User: The target is glutaredoxin from Bacillota.

Target sequence: MKDVVIYTSDGCQYCHAAKDYMDENNVKYTEKNISQDQEARKELMKKGHMGVPVTIIGDEEIVGFDQAKLKEALGL

Starting nanobody, numbered sequentially like the target: QVQLVESGGGSVQAGGSLRLSCAASGRTVSDFDMAWFRQAPGKERENVAVILSDDGSTYYAESVKGRFTISRDNAKNTVYLQMNSLKPEDTAVYYCAADSGYRILHRGGEGVDYWGQGTQVTVSS

Predicted starting complex, target first:
């Protein structure tokens, strides 16, 4: 099973939507909330991503809440 | 109360350079994470460059890495965006943003404390 990491922030509606989708499908993920975690914020920016949400599934990086891409990458 | 005023936009041929300025008033730019966003017609506003308040670290969107440089001059209370090797796809309205938290990384800068009025950059092929 591929590791799933999602970068989020406080008050981010698309982040909530992505997490809700994964929760509804019993997907385990690690949340890195950039509002609360300065290292996560810098990590995301070093990757060249300048906004949340970003979902990392193995080698795949999904920008924003794209349910079709999430479904495919997660094998759902 | 903070006001941000952008300047330096204009038209330039592909391969050319421009330097945008964001003059701040009311508070010191070093108290904020400062960012440049841009919005092209029909696209969402996107963050392209950040300078962090804590250590002055700079970060860039992949599409502009190696071409754009953000900097600040605390004596002039101004943040700059040096744009080199410009491409037609860099055409957009560029906005300066200041946020005392992490919201410069919120999509489109949603919830960011302060915005400038924007300055147009047009790159001809």

Reply: All structures and binding changes here are computed, reflecting a model's assessment of each variant's interface rather than any measurement.

User: The first trial pairs Y102Q and I104K in the binder's CDR3. Y102 rests against target S35 and R41, while I104 grazes target M50. What happens?

Reply: The pair is predicted to impair binding and is dropped. No reliable pose emerges, so neither edit can be singled out.

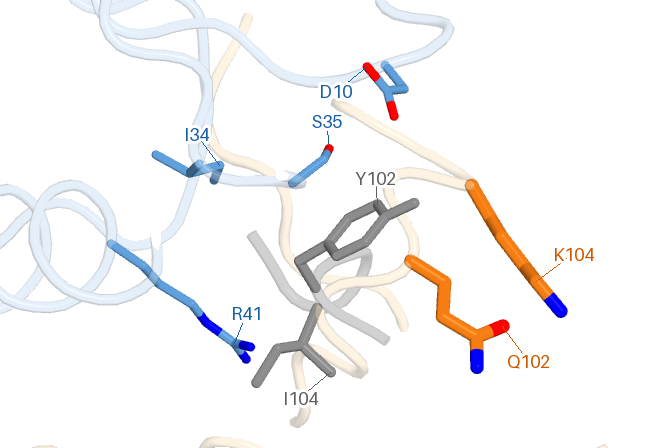
Y102Q and I104K near target D10, I34, S35 and R41, with old side chains gray, new ones orange and target residues blue. These views use one predicted model apiece and draw its polar contacts as dashes; a bond that most other predictions lack is treated as absent in the text.

User: What about L105V? L105 contacts target I34, R41, M45 and M50, and forms a backbone hydrogen bond with target V52.

Reply: Predicted binding is essentially unchanged, so leucine stays. Valine keeps I34, M45 and the backbone bond, suggesting that a smaller hydrophobic residue suffices.

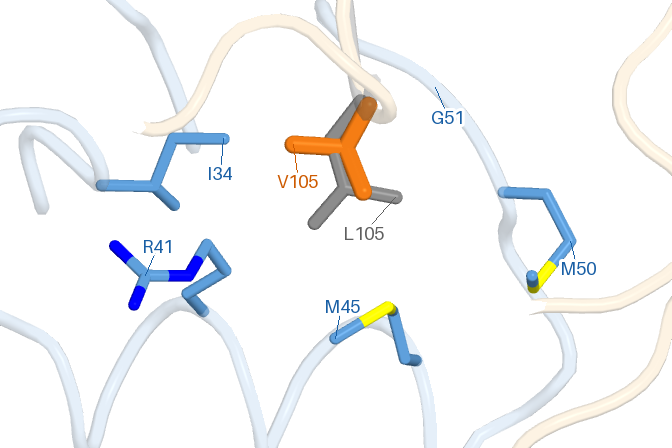
L105V with target I34, R41, M45, M50 and G51.

User: In CDR2, D54 hydrogen-bonds to target Q38 and forms a salt bridge with K42, while Y59 lies against target K42, M45 and K46. How do D54Q and Y59G fare together?

Reply: They are predicted to be about neutral and are not kept. Q54 hydrogen-bonds to target R41, G59 makes little contact, and the salt bridges to K42 disappear. Those starting contacts may be dispensable, though the edits could offset each other.

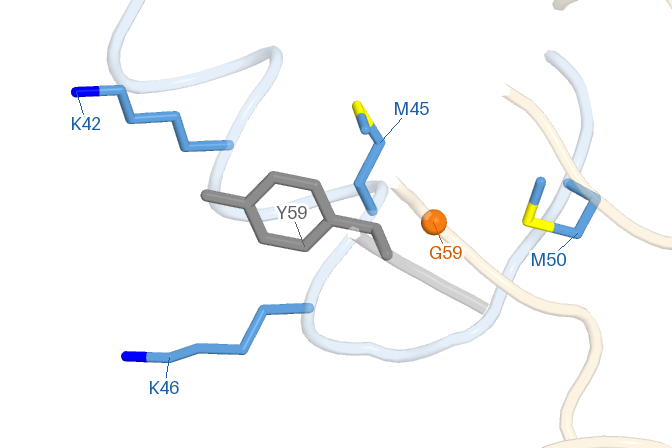
Y59G with target K42, M45, K46 and M50.

User: Binder V50, also in CDR2, touches target M45 and M50. What does V50M do?

Reply: It is predicted to bind much more tightly and becomes the working design. The methionine touches the same residues, and its longer, flexible side chain probably fits this hydrophobic patch better. The interface also shifts: binder Y102 gains target I34 and Q38, and H106 reaches G11, while L52 leaves K42 and D54 loses its bonds to Q38 and K42.

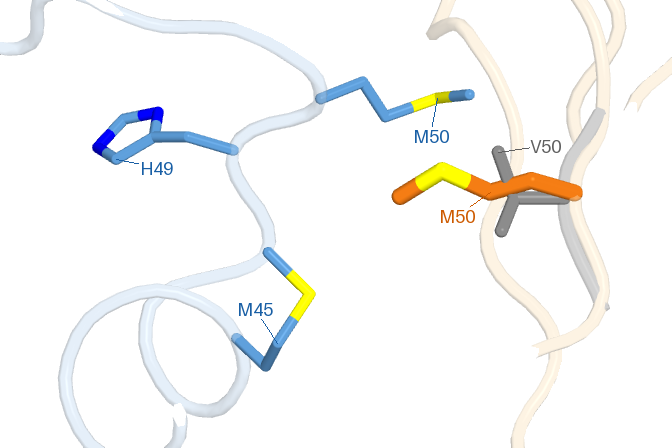
V50M with target M45, H49 and M50, the old binder laid onto the new pose.

User: Binder Y59 now leans on target M45. What comes of Y59T?

Reply: Predicted binding is reduced, so tyrosine stays. Threonine touches target M50 instead, and a salt bridge between binder D33 and target R41 is lost. The short, branched side chain may suit the surface at M45 poorly.

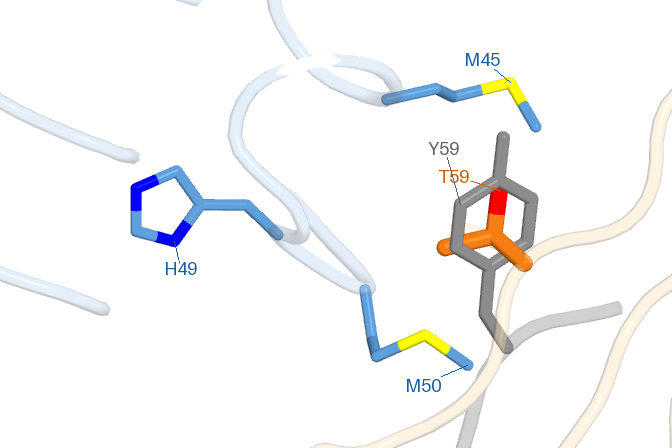
Y59T with target M45, H49 and M50.

User: And Y59N, replacing that same tyrosine against target M45?

Reply: This edit is predicted to improve binding and joins the working design. Asparagine hydrogen-bonds to the backbone of target M45 and H49 and nestles against M45 and G48. Its amide seems to match the backbone exposed where the helix gives way to a loop, outweighing contacts lost by binder Y102 and H106.

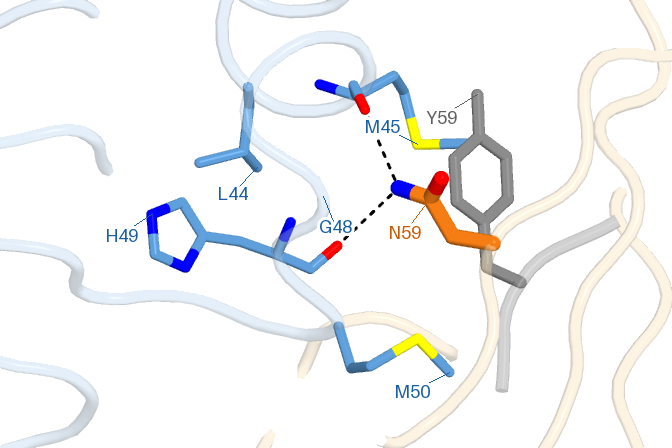
Y59N with target L44, M45, G48, H49 and M50.

User: Next come L52N and Y102R. Binder L52 sits against target R41 and M45, while Y102 contacts S35 and R41 and hydrogen-bonds to the latter.

Reply: Together they are predicted to destabilize the complex severely and are discarded. Without a dependable pose, the cause is uncertain. Losing a hydrophobic contact and placing a positive charge near target R41 are both plausible.

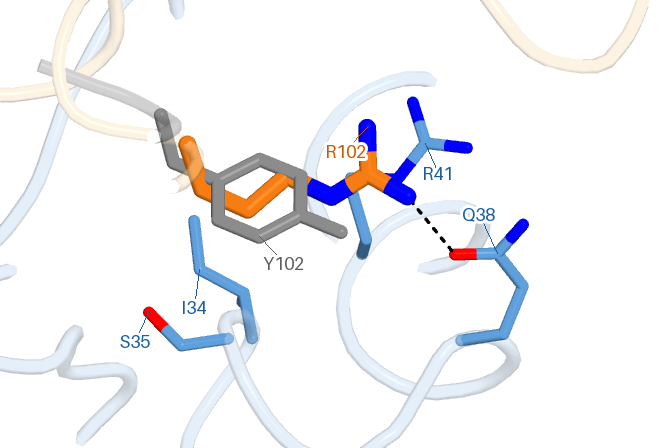
Y102R with target I34, S35, Q38 and R41.

User: Binder L105 now touches target M50 and G51 and retains its backbone bond to V52. What about L105S?

Reply: The variant is predicted to bind far more weakly, so leucine remains. Serine keeps G51 and the backbone bond but loses target M50. Since valine was tolerated earlier, the likely problem is too little hydrophobic bulk.

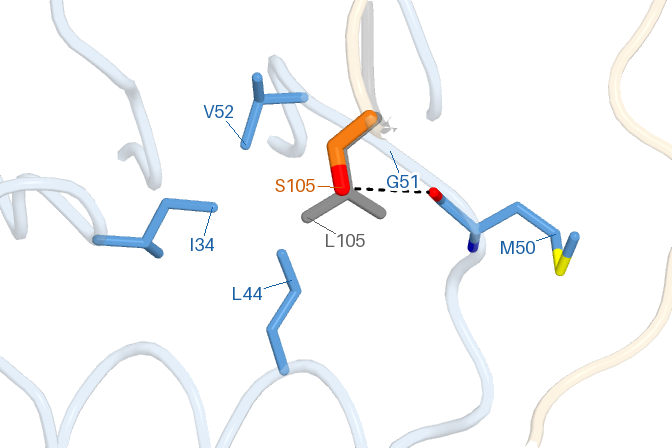
L105S with target I34, L44, M50, G51 and V52.

User: What if N59Y is combined with H106R? N59 bonds to the backbone of target M45 and H49, while CDR3's H106 hydrogen-bonds to target S9 and touches C12.

Reply: Predicted binding is sharply reduced, no trustworthy pose emerges, and both edits are dropped. Restoring tyrosine reverses an earlier predicted gain, but arginine's share of the loss is unknown.

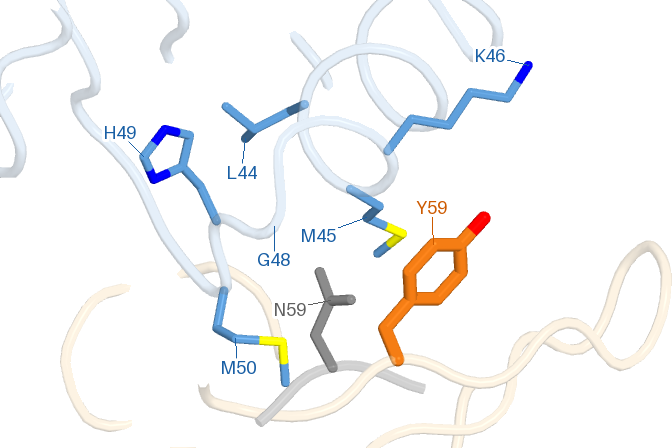
N59Y with target L44, M45, K46, G48, H49 and M50.

User: How about D54E with Y102F? Binder D54 only brushes target Q38 and R41, while Y102 contacts S35 and hydrogen-bonds to R41.

Reply: The pair is predicted to be beneficial, and both enter the working design. E54 hydrogen-bonds to target Q38 and forms a salt bridge with R41. F102 lies against target I34, S35 and R41, and binder L105 gains L44. Glutamate's extra reach and the more hydrophobic ring could each help, but this trial cannot separate them.

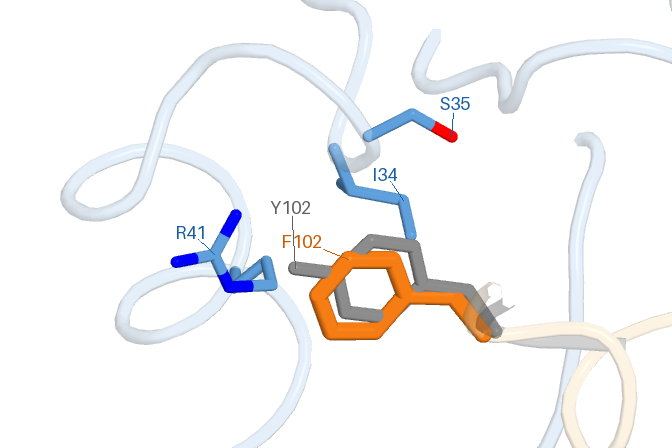
Y102F with target I34, S35 and R41.

User: E54M and N59I replace the binder's links to target Q38 and R41 and to the backbone of M45 and H49. What follows?

Reply: They are predicted to impair binding greatly and are not kept. M54 hardly reaches its partners, while I59 touches target M45, G48 and M50 without the hydrogen bonds. Binder M50 also loses target M45. Nonpolar contact apparently cannot replace the polar bonds, though each edit's share is unclear.

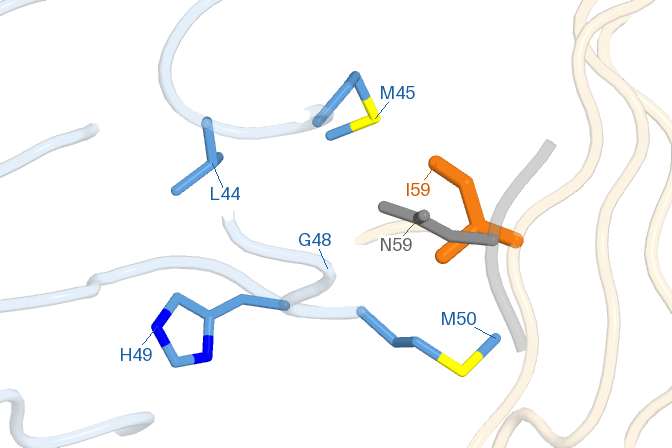
N59I with target L44, M45, G48, H49 and M50.

User: Binder L105 now contacts target L44, M50 and G51, alongside its bond to V52. What does L105M do?

Reply: It is predicted to be roughly neutral, and leucine stays. Methionine keeps only G51 and the backbone bond, and binder F102 loses target I34. Serine made the same contacts, so these don't explain the difference, but methionine's hydrophobic bulk might.

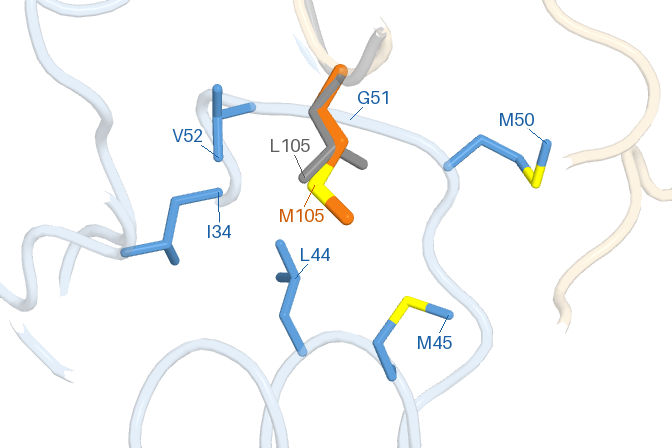
L105M with target I34, L44, M45, M50, G51 and V52.

User: T58 in CDR2 only skims target M45. Does T58A matter?

Reply: Predicted binding is about the same, and threonine stays. Alanine is equally peripheral, so this side chain probably contributes little.

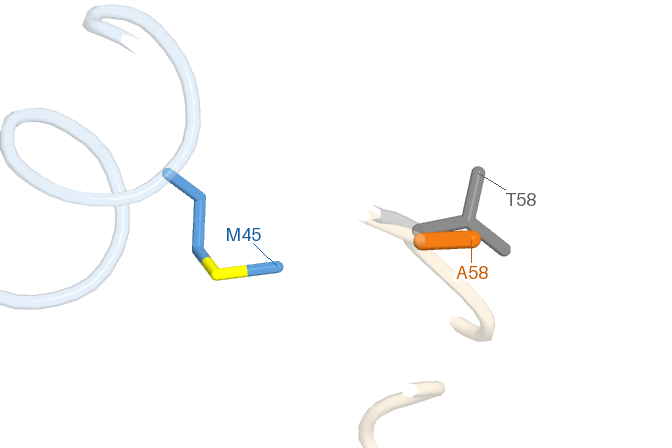
T58A with target M45.

User: What about H106E, given the binder histidine's hydrogen bond to target S9 and contact with C12?

Reply: It is predicted to be strongly deleterious and is dropped. Glutamate keeps both contacts, but binder R107 loses its hydrogen bond to target Y14, F102 loses I34, and L105 trades L44 for I34. A negative charge near target D10 may be unfavorable and unsettle CDR3.

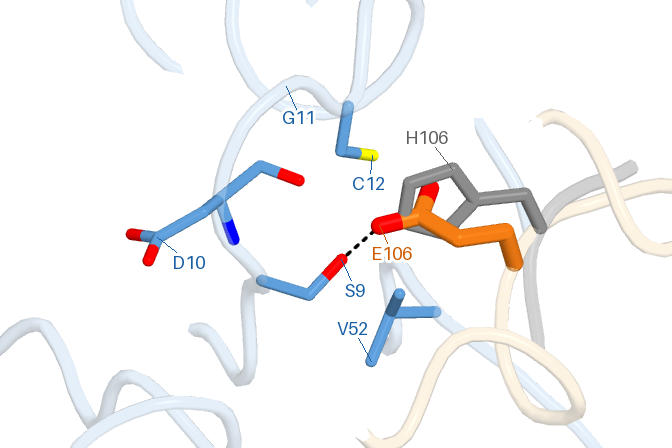
H106E with target S9, D10, G11, C12 and V52.

User: Suppose T58A and L105M come together, replacing the light touch on target M45 and the leucine against L44, M50 and G51?

Reply: Predicted binding again hardly changes, and neither is adopted. The contacts mirror those of the single edits, with no sign of cooperation.

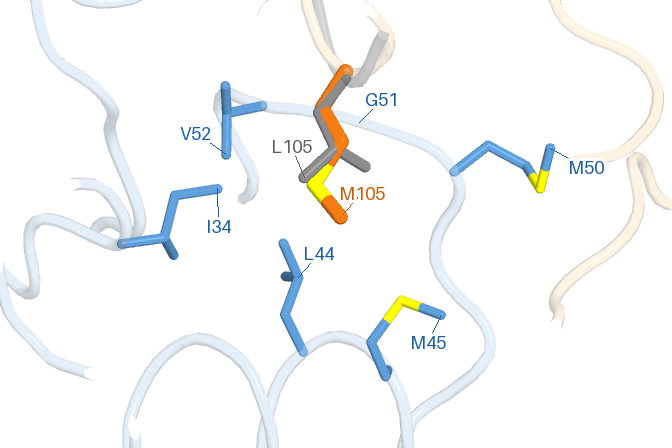
L105M with target I34, L44, M45, M50, G51 and V52.

User: And N59L, at the binder asparagine that bonds to the backbone of target M45 and H49?

Reply: It is predicted to destabilize the complex greatly, so asparagine stays. Leucine touches only target M50, and binder L105 shifts from L44 to M45. Leucine is similar in size but lacks the amide, which suggests that the hydrogen bonds are what make asparagine valuable.

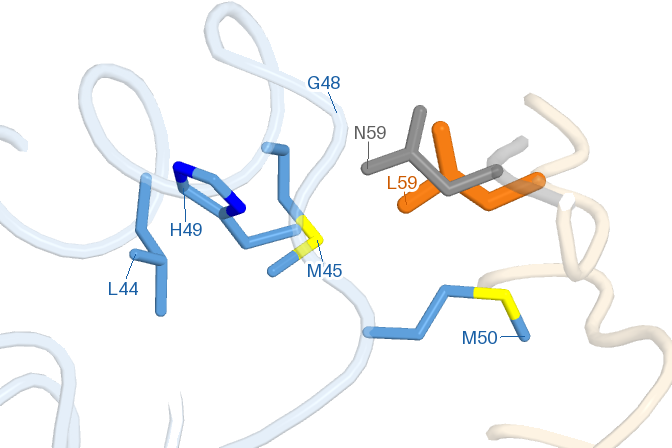
N59L with target L44, M45, G48, H49 and M50.

User: Which design comes out best overall?

Reply: The working design with V50M, D54E, Y59N and Y102F is predicted to bind much more tightly than the start, with a confidently modelled interface.

Final sequence: QVQLVESGGGSVQAGGSLRLSCAASGRTVSDFDMAWFRQAPGKERENVAMILSEDGSTNYAESVKGRFTISRDNAKNTVYLQMNSLKPEDTAVYYCAADSGFRILHRGGEGVDYWGQGTQVTVSS

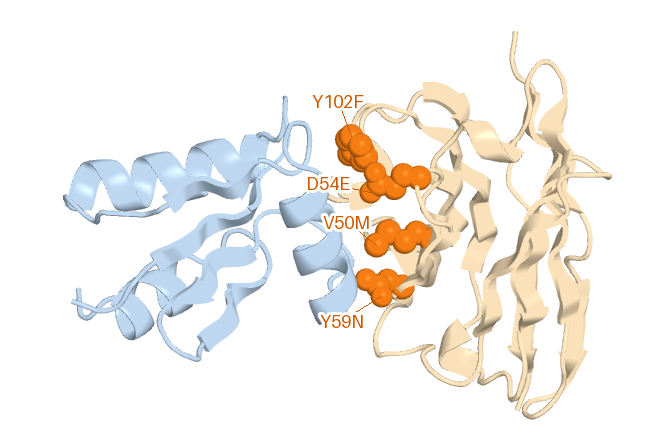
The whole final complex, with the target pale blue, the binder pale orange and side chains that differ from the start as orange spheres.

User: What does this target want from a binder?

Reply: The predictions favor hydrophobic cover over target M45 and M50, with nearby polar groups precisely matched. On the binder, that means methionine at 50, supported by N47 and L52, and asparagine at 59 to bond with the target's backbone. Position 105, bonded through its backbone to target V52, favors a hydrophobic side chain: leucine, valine or methionine.

E54 and F102 are favored as a pair around target R41, while binder H106 and R107 engage target S9, C12 and Y14. Position 58 tolerates alanine.

The predictions disfavor threonine or leucine at 59, serine at 105 and glutamate at 106. Glutamine or arginine at 102 also warrants caution, though each appears only alongside another edit.